Substitutions in a nanobody designed against an ArsC family protein

The target was an ArsC family protein from Gammaproteobacteria: MTILYGIHNCDTVKKAKAWLDKSKVAYQFHDLRKDGINEALLAQFVAKAGWNALINKRSTTYRSLPEEIKNNLTDEVAKATVLEQPTLLKRPLLINESELHLGFKAPQYQAIFGQEGATNV

The starting binder was a 119-residue nanobody, numbered here sequentially rather than by an antibody scheme: EVQLVESGGGLVQPGGSLTLSCAASGFTISGFYMAWYRQAPGKKRELVAGILGLDVKLYMDSVKGRFTISRDNAKNSVYLQMNSLRAEDTAVYYCATHLLLDDDSEYVWGQGTLVTVSS

Modelled complex:
């Protein structure tokens, strides 16, 4: 099962969807705002990647956080913050055959799905 | 439309206690970051305590063990229990929330309630 997580109107998520569609990969899309995120789903992401990999410190969401939250980003605070503000996560997140992949680049997805000769930048 | 109204301030002796209340209207506080800030005369506004979803709490170091933040979602209210008060806790206390709307963010502030700790 292949599930792509992200925010519908995010440029990088749109590029990932377009690549999957063009490559005829079957997938489900899960919108983190519209379909939500719960503790169980977030725990799976954390178990696979850890907080350092998951938090997008370059995002507008991160830059807009209260300084006390940014300065005290323990596991407990990070969990509570992401559940309130899922756009804090790096996007897209791809779960393919129980493996989590963060971000999108065409060569990365080509390696995941095994398609040769079709890779472009 | 979003409003925060603080109450419970007053004059208290050193070592005394006060409970501050913050009633929210125009939104449901459940799942939003709520905080108390304070501003003493001639100083910048500083965080006192914050509360996140799942009742995750943050405190400035000088109030840890003395102050407790809590929320009551049924009353749409946030509280600050202040114990063992000191003269340096004298300030106007503000309730605040941080609203992230799409890619924009906005603090909403109450008008404040005065706490004076004096003999």
């Amino acid at each position: 099962m292949t599930i792509l997580y992200g925010i519908h109107n995010c440029d990088t998520v749109k590029k990932a969807k377009a690549w999957l569609d063009k490559s005829k990969v079957a997938y489900q899309f899960h919108d983190l705002r519209k379909d939500g995120i719960n503790e169980a789903l977030l725990a799976q992401f954390v178990a696979k990647a850890g907080w350092n990999a998951l938090i997008n410190k370059r995002s507008t969401t991160y830059r807009s956080l209260p300084e006390e939250i940014k300065n005290n980003l323990t596991d407990e605070v990070a969990k509570a913050t992401v559940l309130e503000q899922p756009t804090l996560l790096k996007r897209p997140l791809l779960i393919n055959e129980s493996e989590l992949h963060l971000g999108f680049k065409a060569p990365q997805y080509q390696a995941i799905f095994g398609q040769e000769g079709a890779t472009n930048v | 439309e979003v409003q925060l109204v603080e109450s419970g301030g007053g004059l208290v002796q050193p070592g005394g206690s006060l409970t501050l209340s913050c009633a929210a209207s125009g939104f449901t506080i459940s799942g939003f970051y709520m905080a108390w800030y304070r501003q003493a005369p001639g100083k910048k506004r500083e965080l006192v305590a914050g509360i996140l979803g799942l009742d995750v709490k943050l405190y400035m170091d000088s109030v840890k063990g003395r102050f407790t933040i809590s929320r009551d979602n049924a009353k749409n209210s946030v509280y600050l229990q202040m114990n063992s008060l000191r003269a340096e806790d004298t300030a106007v206390y503000y309730c605040a929330t941080h609203l992230l709307l799409d890619d924009d963010s906005e603090y909403v502030w109450g008008q404040g309630t005065l706490v004076t700790v004096s003999s």

The site was largely helical. The nanobody's CDR1 loop and framework met target Glu68, CDR2 lay over target Ile69, Val77 and Ala80, and CDR3 reached target Thr61, Ser64, Pro66 and Gln85. All structures and binding effects described here were computed, and none was measured.

The first design changed glycine 31 to lysine in CDR1, where the glycine only grazed target Glu84. The substitution shifted predicted binding favorably, and this became the working design. The lysine also just grazed Glu84, but binder His98 gained contact with target Leu65 and binder Asp102 formed a salt bridge with target Arg33, so the benefit may have been indirect.

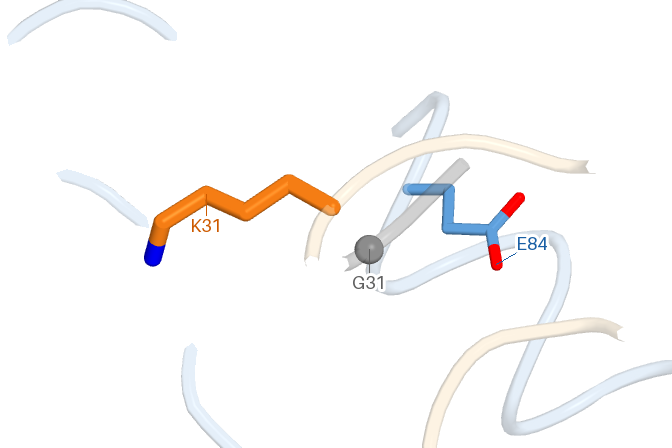
Glycine 31 to lysine near target Glu84, with the old residue in gray, the new in orange and target residues in blue. Each close-up shows one of several predicted models, with close polar atoms joined by dashes; the description keeps to bonds found in a majority of the models.

Leucine 52 to arginine replaced a CDR2 side chain resting on target Ile69, Val77 and Ala80. Against the working design, the variant lost heavily on predicted affinity. No reliable binding arrangement emerged, probably because this nonpolar patch could not accommodate a long, charged side chain.

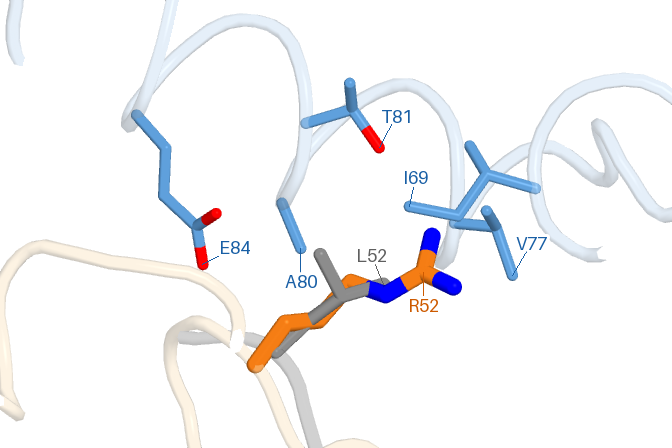
Leucine 52 to arginine, overlaid on the earlier pose, with target Ile69, Val77 and Ala80.

Valine 56 to histidine, leucine 58 to valine and histidine 98 to glutamate came together. In CDR2, Val56 had touched target Glu76, Val77 and Ala80, and Leu58 target Glu68; in CDR3, His98 had touched target Ser64 and Leu65. The predicted outcome was a large loss of affinity, with no dependable model of the complex. Adding an acid near a glutamate-rich surface may have contributed, but its effect was not isolated.

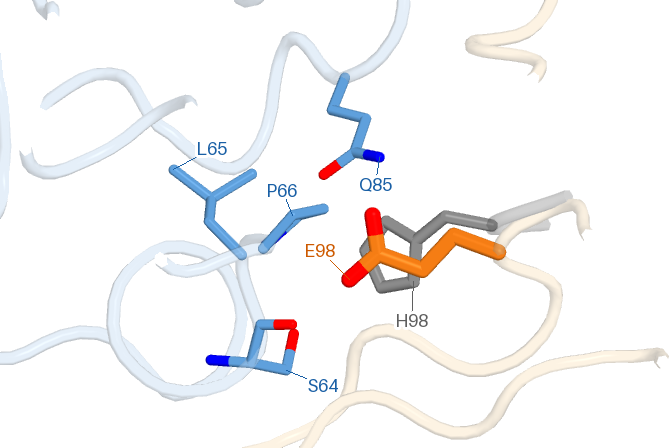
Histidine 98 to glutamate, overlaid on the earlier pose, with target Ser64, Leu65 and Pro66.

In CDR1, phenylalanine 32 to tyrosine was paired with tyrosine 33 to glutamine. Phe32 had brushed target Glu84, while Tyr33 had lain against target Pro66, Glu68 and Ile69 and hydrogen-bonded to Glu68. The binder's modelled hold became much looser, and its position uncertain. Glutamine can donate a hydrogen bond but lacks a ring's broad packing surface, a plausible part of the loss.

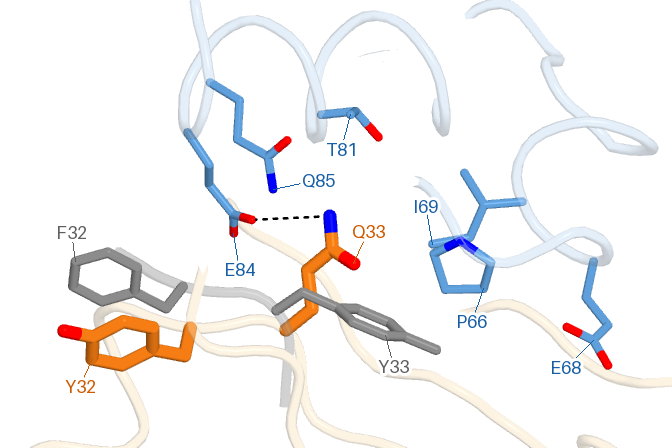
Tyrosine 33 to glutamine and phenylalanine 32 to tyrosine, with target Pro66, Glu68, Ile69 and Glu84.

The next design combined lysine 31 to proline, histidine 98 to tyrosine and tyrosine 107 to arginine. Lys31 had grazed target Glu84, His98 had met target Ser64 and Leu65, and Tyr107 had rested on target Pro66. Together they shifted predicted binding unfavorably. Pro31 remained marginal, Tyr98 lay on Pro66, and Arg107 hardly reached it. Binder Leu54 also lost target Glu39, and the salt bridge to target Arg33 disappeared, suggesting a cost spread across the interface.

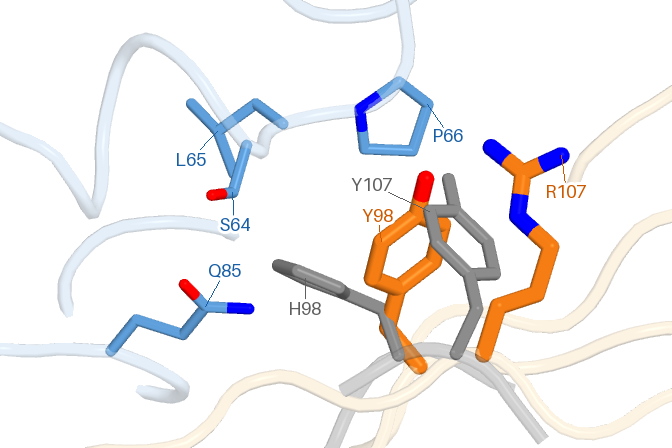
Histidine 98 to tyrosine and tyrosine 107 to arginine, with target Ser64, Leu65 and Pro66.

Leucine 54 to tryptophan and leucine 58 to methionine altered CDR2, where Leu54 had contacted target Glu39, Lys79 and Leu83, and Leu58 target Glu68. The variant fell far behind the working design on computed affinity and could not be placed reliably. Both replacements were hydrophobic, so shape may have mattered more than polarity.

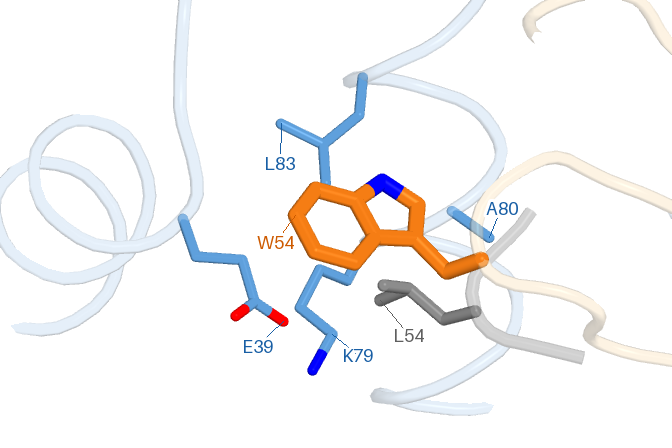
Leucine 54 to tryptophan, with target Glu39, Lys79 and Leu83.

Tyrosine 107 to glycine removed a CDR3 ring that had lain on target Pro66. The prediction was essentially no change in affinity, and the working design kept its tyrosine. Glycine made no lasting contact, and binder His98 and Asp102 lost their links to target Leu65 and Arg33, respectively. Those interactions therefore appeared dispensable in this setting.

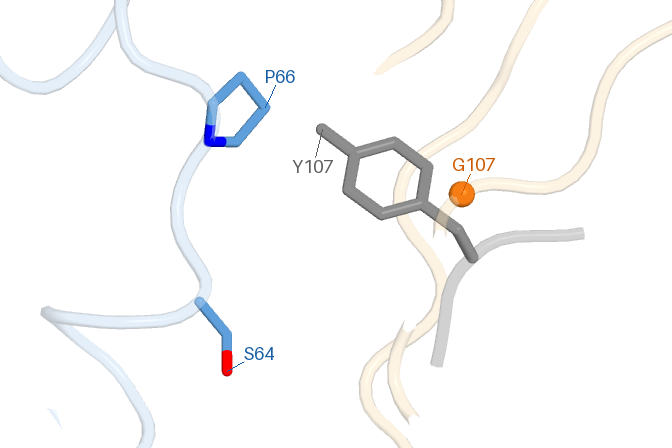
Tyrosine 107 to glycine, with target Ser64 and Pro66.

Tyrosine 33 to glycine removed the CDR1 ring that covered target Pro66, Glu68 and Ile69, along with its hydrogen bond to Glu68. The predicted hold was far looser, and no credible complex resulted. As a lone substitution, it pointed to Tyr33 as an anchor, although glycine may also have made the loop more flexible.

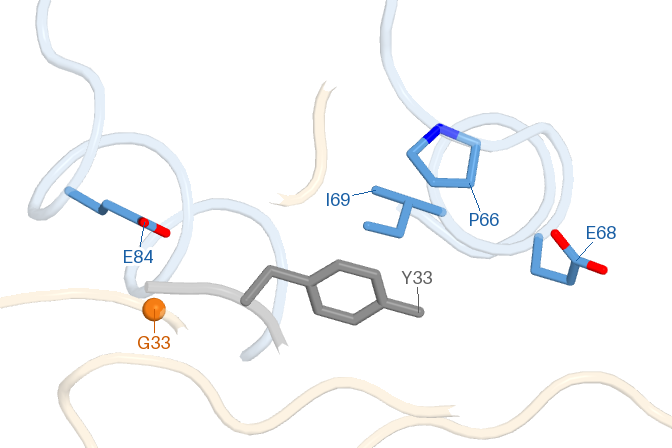
Tyrosine 33 to glycine, with target Pro66, Glu68 and Ile69.

Glycine 53 to serine, aspartate 55 to glycine and leucine 100 to isoleucine followed. The Gly53 backbone had hydrogen-bonded to target Glu84, Asp55 had no consistent partner, and Leu100 had touched target Gln85. Placed in the working design, the set moved predicted binding sharply in the unfavorable direction. Without a trustworthy pose, contacts could not explain the loss.

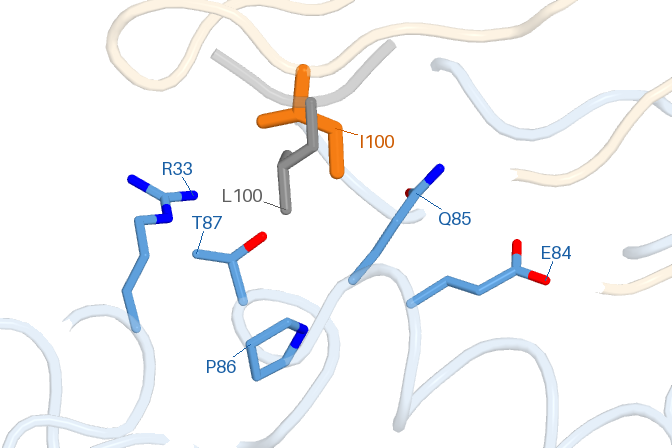
Leucine 100 to isoleucine, overlaid on the earlier pose, with target Glu84, Gln85 and Thr87.

In CDR3, leucine 99 to arginine accompanied leucine 100 to tyrosine. Leu99 had made no sustained contact, and Leu100 had met only target Gln85. The variant won on predicted affinity by a wide margin and became the working design. Tyr100 lay against target Thr61, Ser64 and Gln85 and hydrogen-bonded to the backbone of target Thr61 and Leu65, although binder His98 lost Leu65 and the bridge to target Arg33 broke. A ring tipped with a hydroxyl plausibly suited this polar surface. Arg99 had no regular partner, but an indirect contribution could not be excluded.

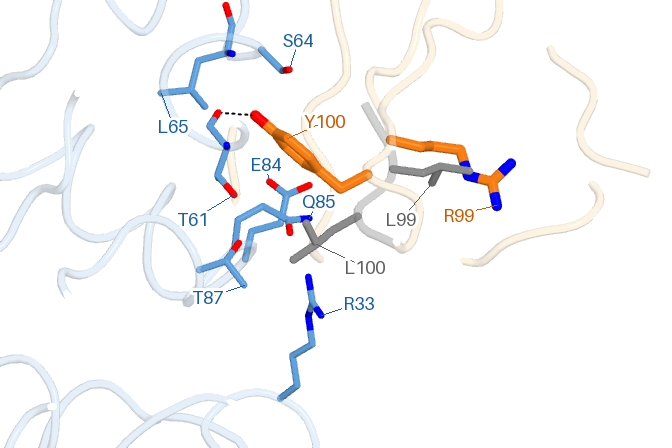
Leucine 100 to tyrosine and leucine 99 to arginine, with target Thr61, Ser64, Leu65 and Gln85.

Another design joined phenylalanine 32 to asparagine, leucine 58 to glutamate and tyrosine 100 to serine. Phe32 had skimmed target Glu84, Leu58 had touched target Glu68 and Ile69, and Tyr100 had held the contacts just described. A large loss of affinity was predicted, with no settled pose. Repulsion between binder Glu58 and target Glu68 and the short reach of serine were both possible causes.

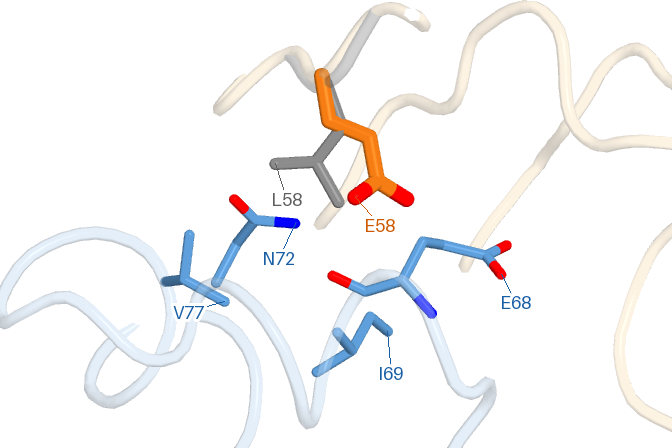
Leucine 58 to glutamate, overlaid on the earlier pose, with target Glu68 and Ile69.

Phenylalanine 32 to tyrosine was then combined with valine 56 to asparagine and tyrosine 100 to threonine. Phe32 had bordered target Glu84, Val56 had covered target Glu76, Val77 and Ala80, and Tyr100 had engaged target Thr61, Ser64, Leu65 and Gln85. The expected hold loosened greatly, leaving the binder without a convincing placement. Small polar residues at 56 and 100 may have weakened packing in both CDR2 and CDR3.

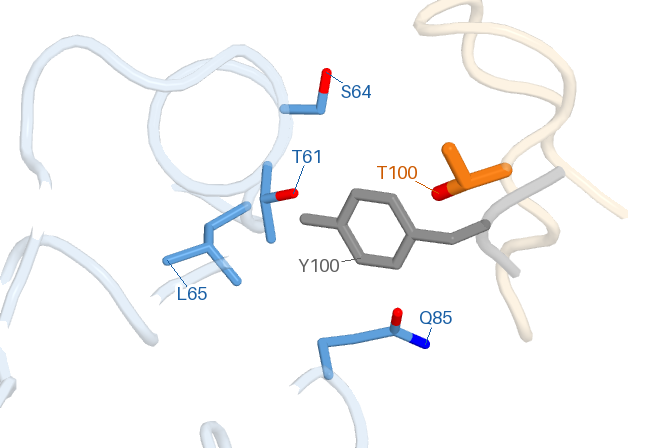
Tyrosine 100 to threonine, overlaid on the earlier pose, with target Thr61, Ser64, Leu65 and Gln85.

Leucine 54 to asparagine changed only the CDR2 residue lying on target Glu39, Lys79 and Leu83. It had a strongly unfavorable effect on predicted binding. Asn54 met target Ala80 instead, while binder Val56 lost target Val77 and Ala80, and binder Tyr100 no longer packed against target Thr61. Since leucine and asparagine are similar in size, nonpolar character probably helped seat the loop.

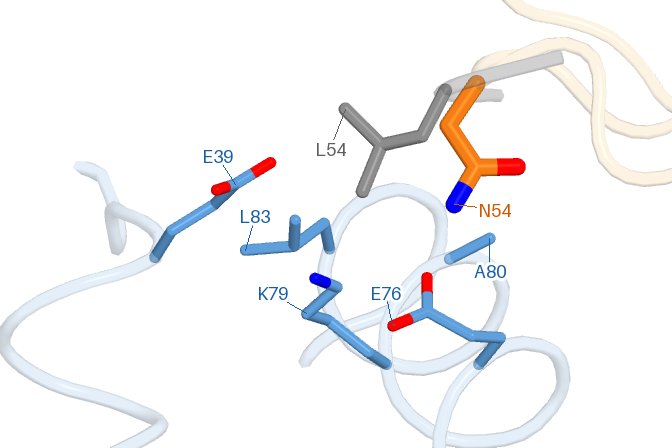
Leucine 54 to asparagine, with target Glu39, Lys79, Ala80 and Leu83.

Aspartate 104 to isoleucine, serine 105 to alanine and tyrosine 107 to lysine altered the end of CDR3. Asp104 had no stable contact, while Ser105 and Tyr107 had brushed target Ser64 and Pro66, respectively. The variant beat the working design on computed affinity and replaced it. Of the new residues, only Ala105 even grazed the target. Elsewhere, binder Tyr37 gained packing with target Glu68, binder His98 shifted its packing from target Ser64 to Leu65, and binder Tyr100 traded packing with Ser64 for a hydrogen bond. Loop adjustment or a more positive charge near the acidic site may have helped.

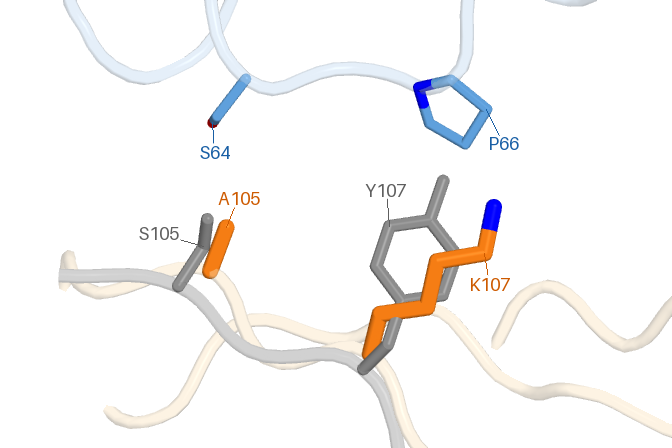
Serine 105 to alanine and tyrosine 107 to lysine, with target Ser64 and Pro66.

Tyrosine 100 to glutamate replaced a residue that now lay against target Thr61, Leu65 and Gln85 and hydrogen-bonded to target Ser64 and the Thr61 backbone. The predicted result was a loss of affinity. Glu100 still touched Thr61 and Gln85 and hydrogen-bonded to Thr61, but lacked the Ser64 and Leu65 contacts. This suggested that a flexible acid only partly replaced the ring and hydroxyl.

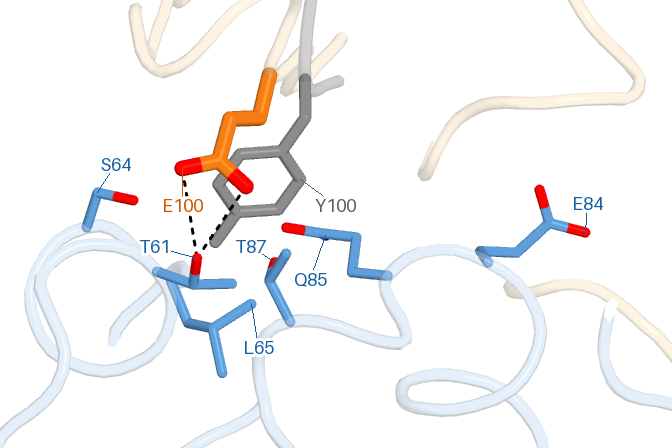
Tyrosine 100 to glutamate, with target Thr61, Ser64, Leu65 and Gln85.

Glycine 53 to isoleucine and leucine 54 to tryptophan added bulk to CDR2. Gly53 had just reached target Ala80, and Leu54 had rested on target Glu39 and Lys79. The modelled hold was looser. Ile53 contacted target Ala80, Leu83 and Glu84, and Trp54 met target Glu39 and Leu83 but not Lys79. The added contacts did not explain the decline, which may have reflected strain in the loop.

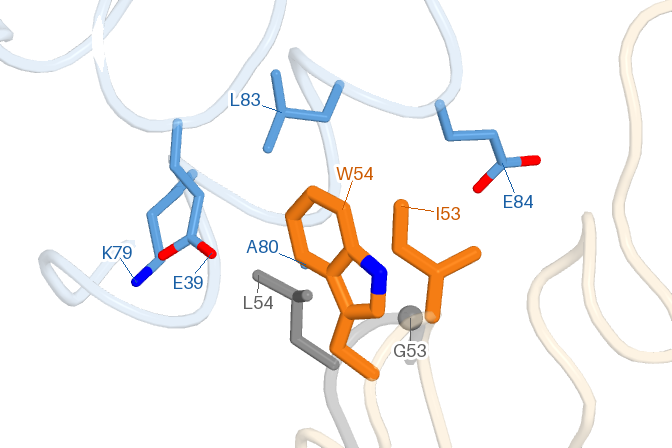
Leucine 54 to tryptophan and glycine 53 to isoleucine, with target Glu39, Lys79, Ala80, Leu83 and Glu84.

Glycine 53 to serine was tested with tyrosine 100 to isoleucine and leucine 101 to isoleucine. Gly53 had grazed target Ala80, Tyr100 had engaged target Thr61, Ser64, Leu65 and Gln85, and Leu101 had no persistent contact. These substitutions shifted predicted binding unfavorably. Ser53 gained packing and hydrogen bonds with target Glu84, Ile100 kept only the packing with Thr61 and Gln85, and Ile101 remained unengaged. The losses at position 100 may have outweighed any benefit at 53.

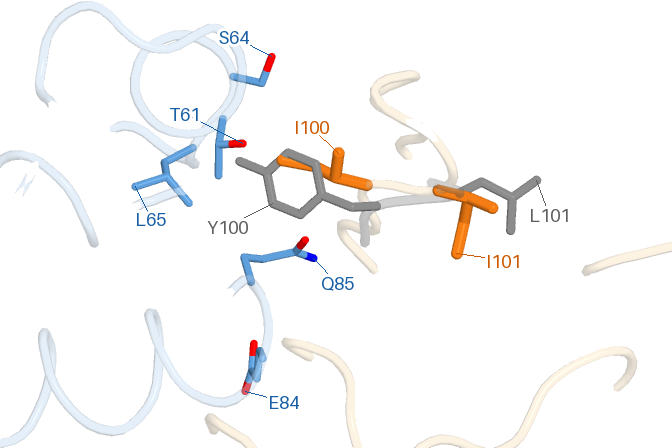
Tyrosine 100 to isoleucine and leucine 101 to isoleucine, with target Thr61, Ser64, Leu65 and Gln85.

Leucine 52 to lysine replaced the side chain lying on target Ile69 and Val77. Against the working design, it lost by a wide margin on predicted affinity and gave no reliable complex. As with arginine, the likely cost was burying a charge against nonpolar residues, despite the glutamates nearby.

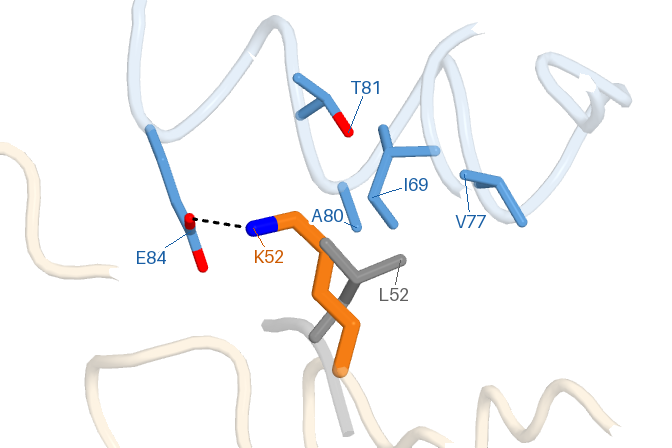
Leucine 52 to lysine, with target Ile69, Val77 and Ala80.

Lysine 31 to asparagine, tyrosine 33 to valine and tyrosine 100 to histidine were made together. Lys31 had skimmed target Glu84, Tyr33 had held target Pro66, Glu68 and Ile69, and Tyr100 had met target Thr61, Ser64, Leu65 and Gln85. The computed outcome was a large loss of affinity, with the pose unresolved. Losing both tyrosines was the probable cause, given the earlier single substitutions at each.

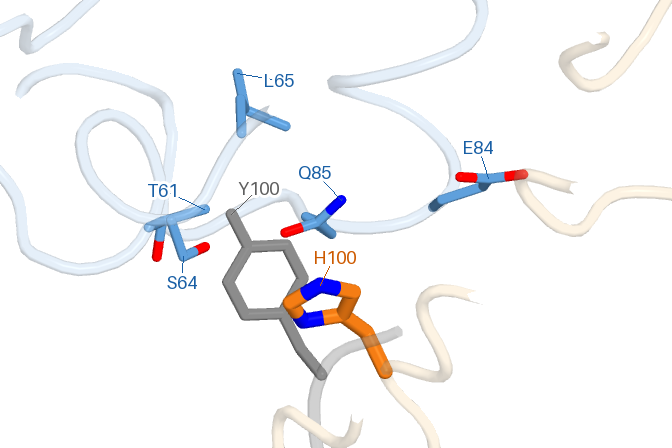
Tyrosine 100 to histidine, with target Thr61, Ser64, Leu65 and Gln85.

The best design overall carried Lys31, Arg99, Tyr100, Ile104, Ala105 and Lys107. It was predicted to bind far better than the start, through a confidently modelled interface that included a salt bridge from binder Asp103 to target Arg33.

Its sequence was: EVQLVESGGGLVQPGGSLTLSCAASGFTISKFYMAWYRQAPGKKRELVAGILGLDVKLYMDSVKGRFTISRDNAKNSVYLQMNSLRAEDTAVYYCATHRYLDDIAEKVWGQGTLVTVSS

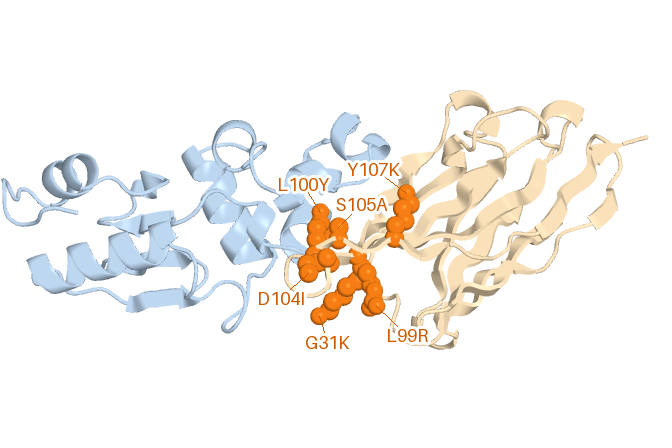
The final complex, with the target in pale blue, the binder in pale orange and side chains that differ from the start as orange spheres.

Overall, the predictions favored two binder tyrosines and a nonpolar CDR2. Tyr33 covered target Pro66 and Ile69 and hydrogen-bonded to target Glu68, which binder Tyr37, Leu47 and Leu58 also surrounded. Tyr100 combined ring packing with hydrogen bonds to target Thr61 and Ser64. Leucine was preferred at binder positions 52, over target Ile69 and Val77, and 54, against target Glu39 and Lys79. Keeping binder Gly53, Val56, Leu58 and His98 also appeared favorable, although these were changed only in combinations.

The predictions disfavored a positive charge at binder position 52, a small polar residue at 54, and replacement of either tyrosine; both designs with tryptophan at 54 also fell behind. Room for change lay at the margins, at binder positions 31, 99, 104, 105 and 107, where designs with more positive net charge could gain predicted affinity while the central packing was preserved.